# Mutating a nanobody against a Caudoviricetes DNA-binding domain protein

A histidine, set in a helix between an aspartate and a phenylalanine, was the most distinctive residue of the site. The target was a DNA-binding domain protein from unclassified Caudoviricetes, and the binder was a 116-residue nanobody. Nothing was tested at the bench: all structures and effects on binding came from a model.

Target sequence: MNNEEVISLIKIYIDDHFAGSQSQYAESMNVSPQFVSAVLRNKKSPSKQMMEHIGVEKIVTTSYKSK

Starting nanobody: EVQLQASGGGLVQAGGSLRLSCAASRSISGSITLGWYRQAPGKQRELVASILSSGNTMYPDSVKGRFAISRDNAENTVYLQMNSLKPEDTAVYYCNTFGRTYESFWGQGTQVTVSS

Folding the sequences together gives this model.
Amino acid sequence: MNNEEVISLIKIYIDDHFAGSQSQYAESMNVSPQFVSAVLRNKKSPSKQMMEHIGVEKIVTTSYKSK
Amino acid sequence: EVQLQASGGGLVQAGGSLRLSCAASRSISGSITLGWYRQAPGKQRELVASILSSGNTMYPDSVKGRFAISRDNAENTVYLQMNSLKPEDTAVYYCNTFGRTYESFWGQGTQVTVSS
């Protein structure tokens, strides 16, 4: 799952649970509304609480290419 | 489809306690989250407690230390224990499941009224 898919799930969650209110979502996740806006604009990674509420986990992988 | 039935609301004096129950028509063990929400007249719906797929619980600061969410997977039931109730806790309380297909299901509300 890529970043844009995660952001789409967060938007679905906000719509379903908070009637689209980013401010209520932010309060519920104990983050600022500015942080939520930054996540939705793909400028910041979601918090752990935000990821857990949509059932996702951040995985960091490394790959190498030949020269 | 999951049908949810919330119960246990009522009138209680400030400082009192109530326990809400939410019976699900199907298994809740596979849910991403289970949650309790509340909405007072003229206000937006807010989260009051959630259980995550990890088993961890989360509460907003307004209820932390006073409310406790729990579940019984064998009975397909979610509970909300509300202690030290305040008049500002007066609202209709709703239970919700959020499943792995990213669909949510809502129970009917149960009214909680806290008098001073």

Numbering runs sequentially along each chain, not by an antibody scheme. In the starting complex, that histidine, target H17, met binder framework residues Y37, R45 and W106, along with N96 and F98 of the third variable loop, CDR3. A second target histidine, H53, met binder T33 in CDR1 and S50, L52 and M58 in CDR2. Each round mutated the incumbent, the best design so far. All mutations refer to the binder.

## 1. S50N+L52D+Y102Q

Once S50N+L52D+Y102Q was in the sequence, predicted affinity was far lower, and no reliable complex emerged. Binder S50 had hydrogen-bonded to target H53, L52 had rested against target E52 and H53, and Y102 had covered target L9. An aspartate beside E52 may have been repelled, although the three effects could not be separated.

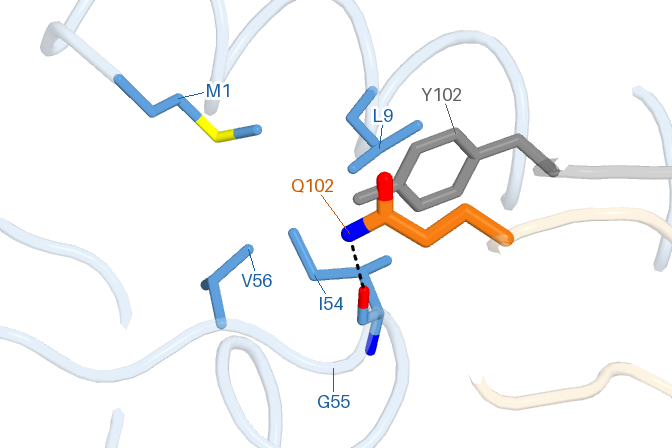
Y102Q near target M1, L9 and I54–V56, with the old side chain gray, the new one orange and target residues blue. These views use one predicted model apiece and draw its polar contacts as dashes; the text goes by what most predictions agree on, which may be fewer bonds.

## 2. M58L+Y102R

Per the model, M58L+Y102R enhanced recognition of the target. In CDR2, leucine kept methionine's contacts with target M29, Q49 and H53. In CDR3, arginine still lay against target L9 and added hydrogen bonds to the backbone of I54 and G55, while binder I32 gained contact with G55. Arginine's aliphatic stem and polar tip plausibly suited this mixed surface, but neither mutation was tested alone. Both were carried forward.

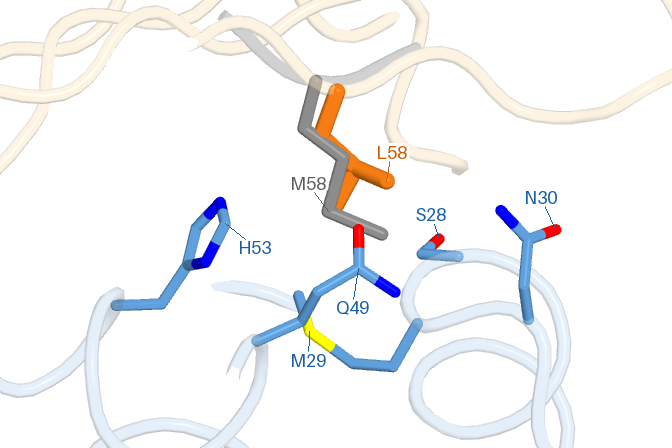
M58L beside target S28, M29, N30, Q49 and H53.

## 3. L52S+F98W

Against the incumbent, L52S+F98W was computed to bind far worse. Binder S52 hydrogen-bonded to target E52, as did binder S54 and N56, but leucine's contact with target H53 was gone. W98 kept phenylalanine's partners, target Y13, H17 and I54, and bonded to the H53 backbone. The added hydrogen bonds did not offset what may have been poorer packing.

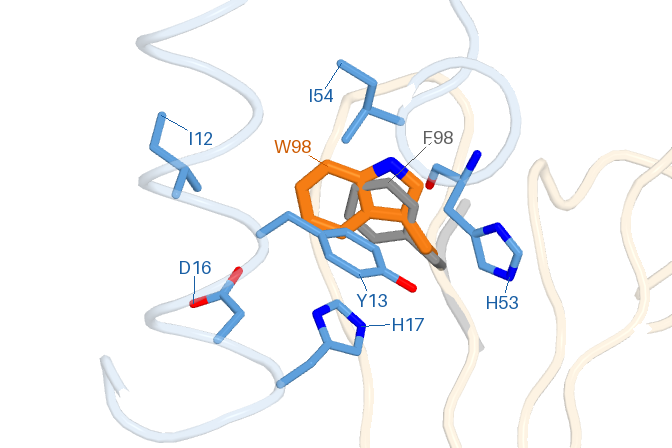
F98W among target I12, Y13, D16, H17, H53 and I54.

## 4. L58N+F98Y+R102M

With L58N+F98Y+R102M, modelled affinity fell sharply, and the binder could not be placed with confidence. The mutations replaced the leucine against target M29, Q49 and H53, added a hydroxyl to the ring beside H17, and removed the group bonded to the I54 and G55 backbone. No single cause could be assigned.

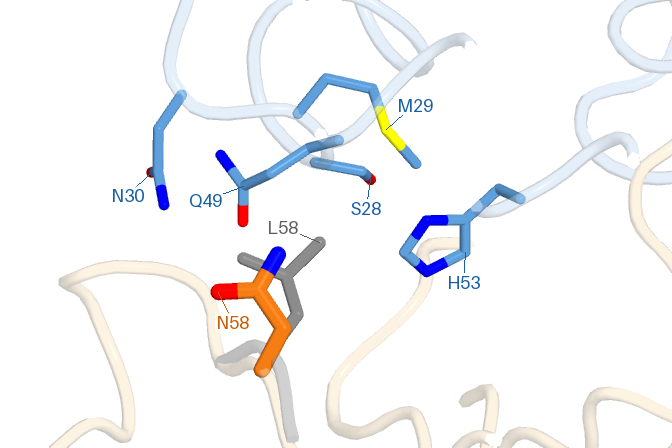
L58N, overlaid on the earlier design's pose, near target S28–N30, Q49 and H53.

## 5. Y59F+S104H

For Y59F+S104H, the predicted verdict was strongly unfavorable, with no dependable binding mode. Binder Y59 in CDR2 had only grazed target N30, whereas S104 in CDR3 had hydrogen-bonded to target D16. Replacing that small hydroxyl side chain with a ring was the likelier cause, though this was an inference.

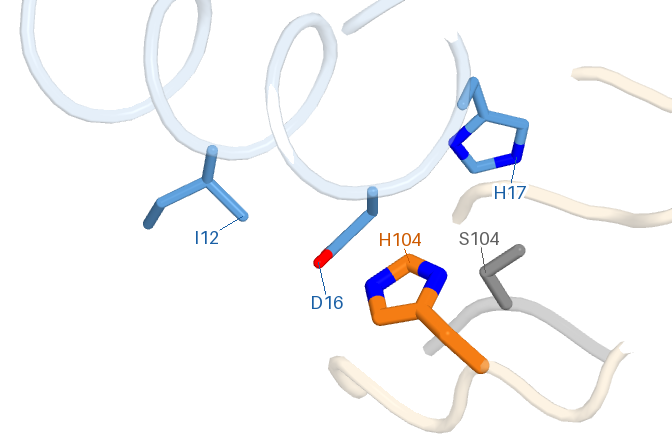
S104H beside target I12, D16 and H17.

## 6. I32V+T33V+Y59Q

Where I32V+T33V+Y59Q was made, computed affinity dropped steeply and the docking became uncertain. Valine shortened the CDR1 side chain against target I54 and G55, and replaced a hydroxyl with a methyl beside H53. Glutamine removed the ring near target N30. The earlier contacts did not readily explain so large a loss from such modest changes.

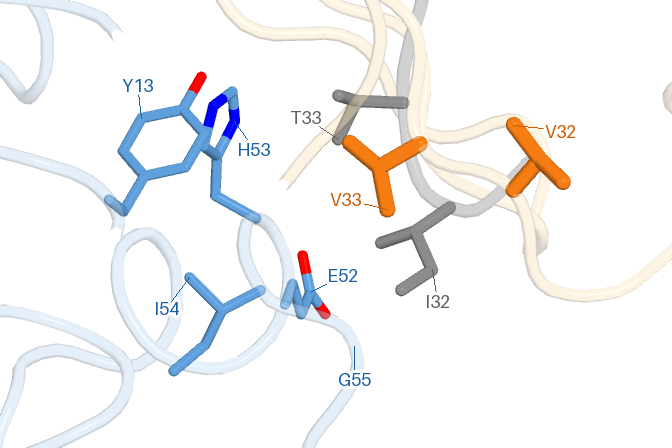
I32V and T33V near target Y13 and E52–G55.

## 7. T33R+F98Y+R102Y

Once T33R+F98Y+R102Y was introduced, expected affinity was much lower, and no trustworthy complex formed. Arginine may have been too long for threonine's place against target H53. The other mutations altered the ring beside target H17 and gave up arginine's bonds to the I54 and G55 backbone. Tyrosine at 102 had been compatible with the starting complex, which pointed toward the other two changes.

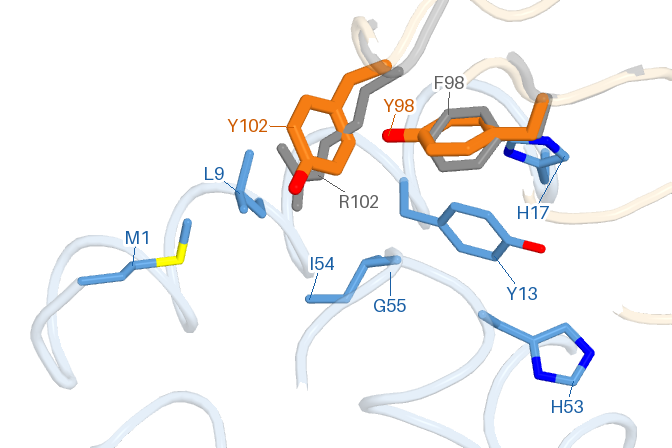
F98Y and R102Y, overlaid on the earlier design's pose, near target L9, Y13, H17 and H53–G55.

## 8. L58F+R102K+S104L

According to the model, L58F+R102K+S104L severely impaired recognition, leaving the binder's position unresolved. Phenylalanine added bulk beside target M29, Q49 and H53. Lysine kept the charge near target I54 and G55 but lacked arginine's branched donor group. Leucine could not reproduce serine's hydrogen bond to target D16, a plausible contributor to the loss.

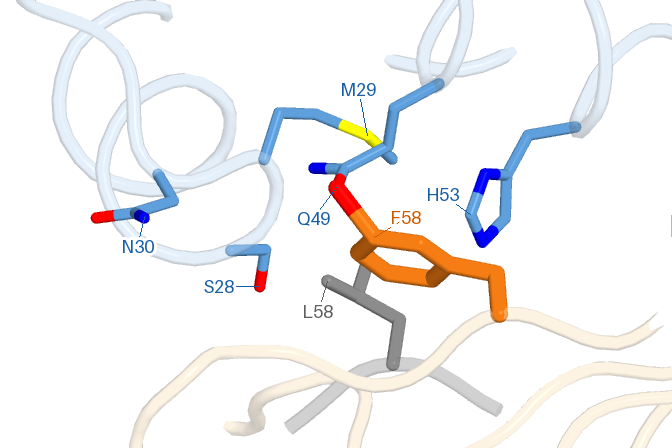
L58F beside target S28–N30, Q49 and H53.

## 9. S50Y+Y59W+S104N

Relative to the incumbent, S50Y+Y59W+S104N was predicted to be much worse, with no settled orientation. Both serines had made hydrogen bonds, S50 to target H53 and S104 to target D16. Their replacements could also donate hydrogen bonds, but perhaps not at the same short reach. Tryptophan enlarged a position that had scarcely met the target.

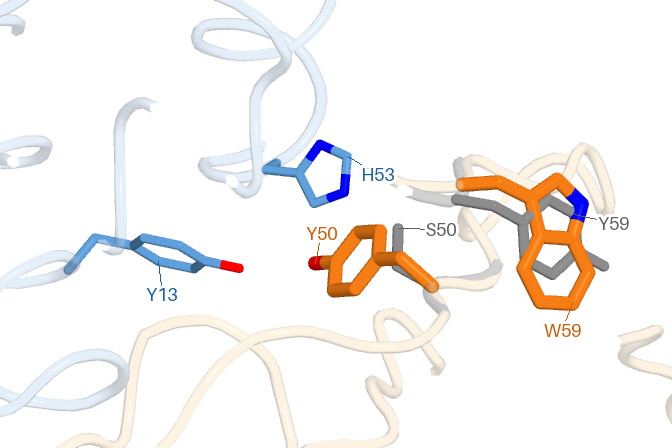
S50Y and Y59W, overlaid on the earlier design's pose, with target Y13 and H53.

## 10. I32N+T33S+L58V

With I32N+T33S+L58V, predicted affinity fell a long way. Binder N32 still touched target I54 and G55, S33 added a bond to the H53 backbone, and V58 kept Q49 and H53 but lost M29. Changes spread to CDR3: N96 lost its bond to target H17 as the T97 backbone gained one, F98 reached target I12, and R102 lost its bonds to the target backbone. This suggested that the smaller or more polar side chains had shifted the fit.

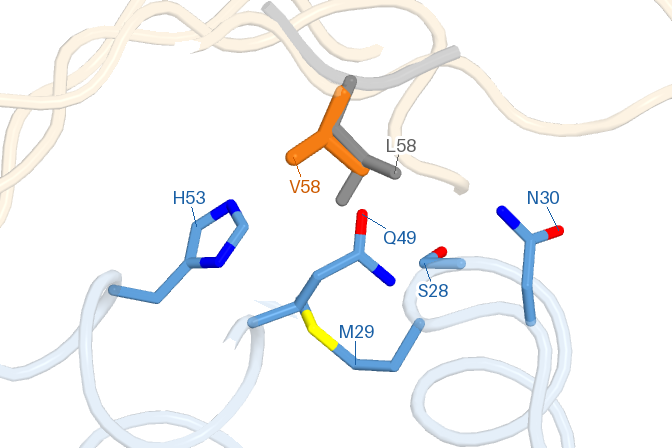
L58V beside target S28–N30, Q49 and H53.

## 11. I32Y+S50P+L58M

The computed verdict on I32Y+S50P+L58M was heavily unfavorable, and no credible arrangement was found. Methionine merely restored the starting residue near target M29. More probably, proline hurt by removing the hydroxyl bonded to target H53 and constraining the backbone, or tyrosine crowded target I54 and G55.

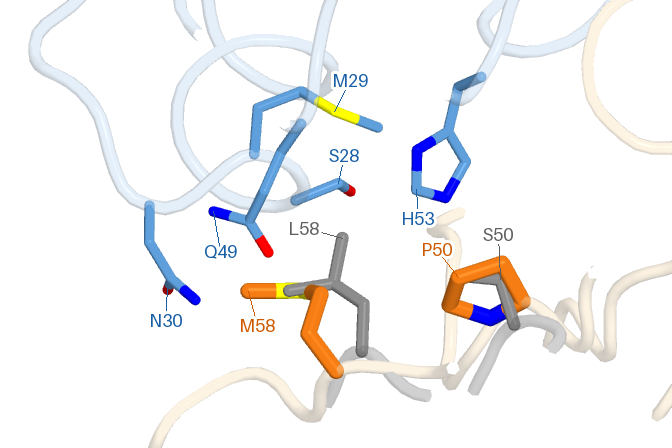
L58M and S50P, overlaid on the earlier design's pose, near target S28–N30, Q49 and H53.

## 12. N96S+S104L

Where N96S+S104L was made, modelled affinity slid far below the incumbent's, without a well-defined complex. Binder N96 had hydrogen-bonded to target H17, and S104 to its neighbor D16. Serine may have been too short for the first bond, and leucine had no polar group for the second.

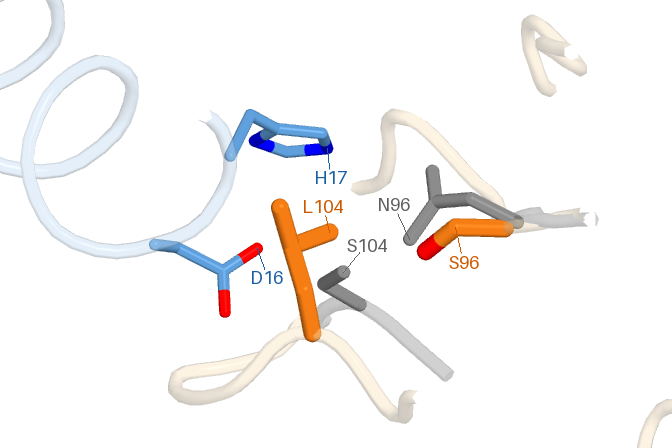
S104L and N96S, overlaid on the earlier design's pose, beside target D16 and H17.

## 13. G99L+E103R+S104T

Once G99L+E103R+S104T was in place, predicted affinity was higher. Threonine kept serine's hydrogen bond to target D16 and added packing against D16 and H17, consistent with its extra methyl. A bond to the D16 backbone passed from binder R45 to W106. Positions 99 and 103 made no lasting target contact before or after, but could have affected CDR3's shape or charge, so threonine could not take sole credit. All three mutations were kept.

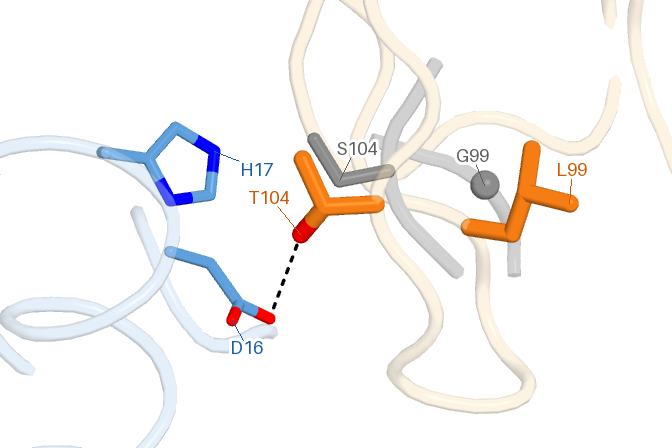
S104T and G99L with target D16 and H17.

## 14. L34N+L58T+R102Y

In the model, L34N+L58T+R102Y improved recognition. Threonine exchanged leucine's packing on target M29, Q49 and H53 for a hydrogen bond to Q49, whose amide suits a hydroxyl partner. Tyrosine kept contact with target L9 but gave up the bonds to the I54 and G55 backbone, which were therefore dispensable here. Position 34 in CDR1 had no stable target contact in either form. The three mutations entered the incumbent together, their shares unresolved.

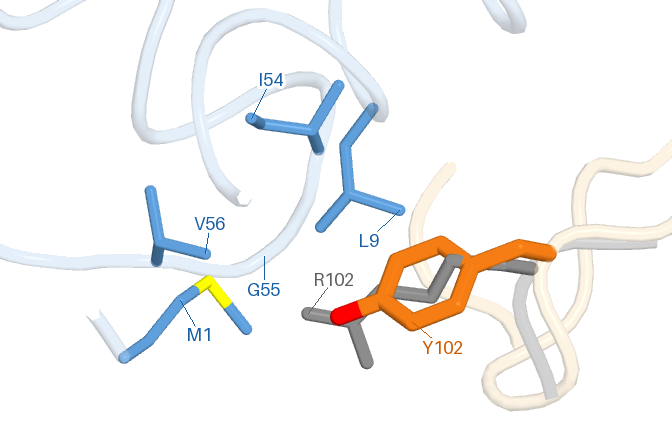
R102Y near target M1, L9 and I54–V56.

## 15. L52Y+Y59H+F98Y

Compared with the incumbent, L52Y+Y59H+F98Y was computed to bind worse. Binder Y52 kept leucine's partners and added a bond to target H53, Y98 still met target Y13, H17 and I54, and position 59 stayed free of steady contact. Binder S50 gained packing on H53, but T104 lost its hold on target D16 and I32 lost G55. The larger side chains may have displaced the binder enough to cost those contacts.

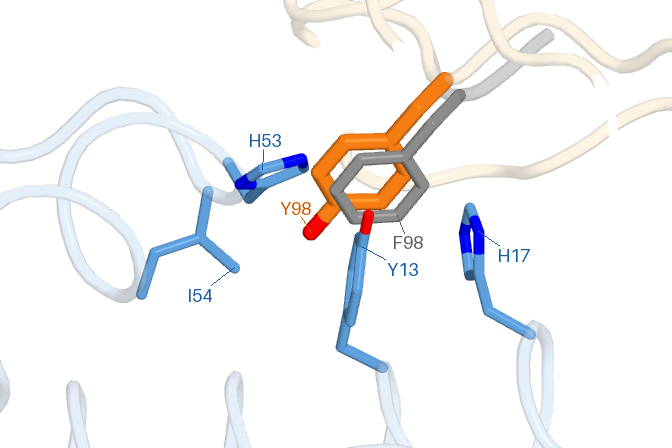
F98Y among target Y13, H17, H53 and I54.

## 16. N96Y+F98S+Y102I

With N96Y+F98S+Y102I, expected affinity plunged, and the model found no convincing placement. Tyrosine replaced the compact amide bonded to target H17, serine removed the ring against Y13, H17 and I54, and isoleucine replaced the ring on L9. Together they probably dismantled much of the CDR3 contact surface.

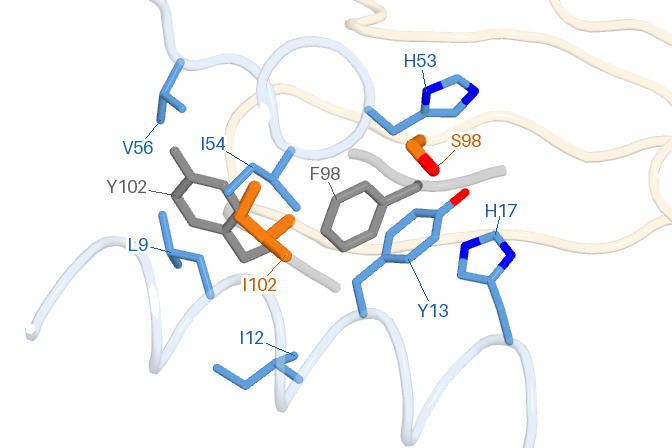
Y102I and F98S near target L9, I12, Y13, H17, H53, I54 and V56.

## 17. I32L+T33H+T104K

For I32L+T33H+T104K, the modelled verdict was very unfavorable, and the binding geometry was indeterminate. The CDR1 mutations changed the branching against target I54 and G55 and put a ring beside H53. Lysine offered a charge complementary to target D16, but may have been too long to replace threonine's close fit.

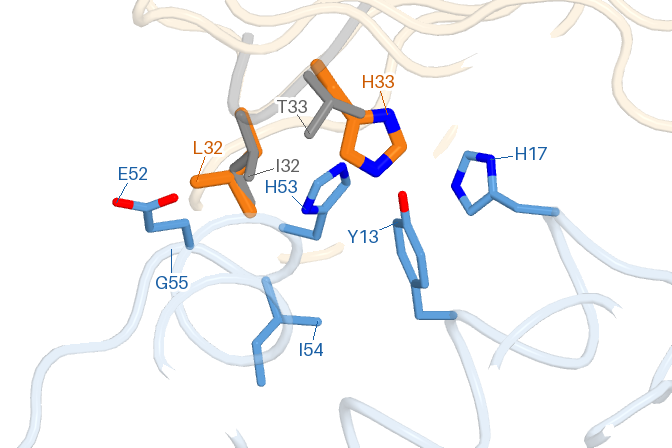
I32L and T33H near target Y13, H17 and E52–G55.

## 18. T58K+Y59R+F98L

Where T58K+Y59R+F98L was made, predicted affinity dropped greatly, and no pose could be trusted. Lysine replaced the hydroxyl bonded to target Q49, and arginine added a second positive charge at a position without steady contact. Leucine remained nonpolar but lacked a flat ring for target Y13, H17 and I54, which may have contributed.

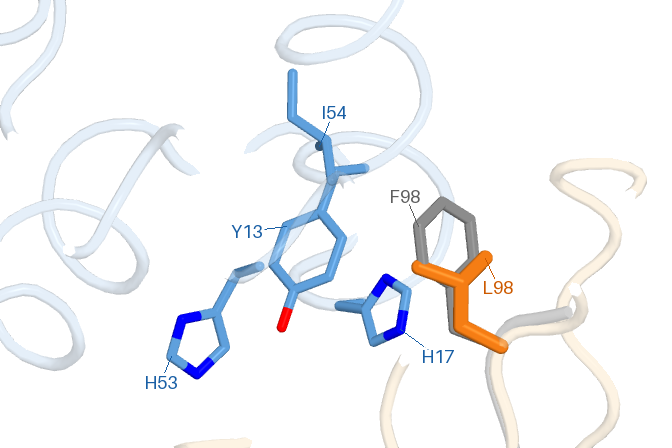
F98L, overlaid on the earlier design's pose, among target Y13, H17, H53 and I54.

## The best design and what the target favored

The design from round 14 was the best overall. It differed from the start by L34N+M58T+G99L+E103R+S104T, had a confidently modelled interface, and was predicted to bind far better.

Final nanobody: EVQLQASGGGLVQAGGSLRLSCAASRSISGSITNGWYRQAPGKQRELVASILSSGNTTYPDSVKGRFAISRDNAENTVYLQMNSLKPEDTAVYYCNTFLRTYRTFWGQGTQVTVSS

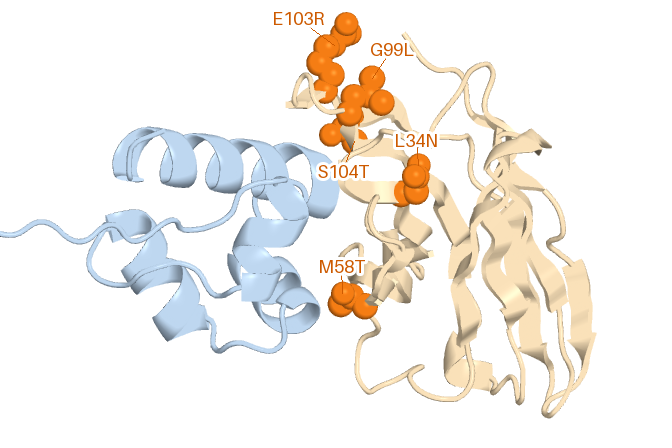
The final complex, with the target pale blue, the binder pale orange and side chains that differ from the start as orange spheres.

Every round combined mutations, so preferences at single positions remained inferences. Around target D16, H17 and F18, the predictions favored phenylalanine at binder 98, asparagine at 96, and a small hydroxyl side chain at 104, with threonine in the best design. Framework Y37, R45, L47 and W106, never varied, completed this patch.

Around target E52 to G55, they favored the original close fit: isoleucine at binder 32, threonine at 33, serine at 50 for its bond to H53, and leucine at 52. Two positions allowed more choice. Binder 58 appeared in improved designs as leucine packing near target M29 or as threonine bonding to Q49. Binder 102 covered target L9 as either tyrosine or arginine.

The predictions argued against bulk at binder 33, 50 and 104, loss of the hydroxyl facing target D16, and replacement of F98 or L52. All designs that altered Y59 also fared worse, although its sparse contacts did not explain why. Extra hydrogen bonds alone were a poor guide, since several designs gained them and still lost predicted affinity.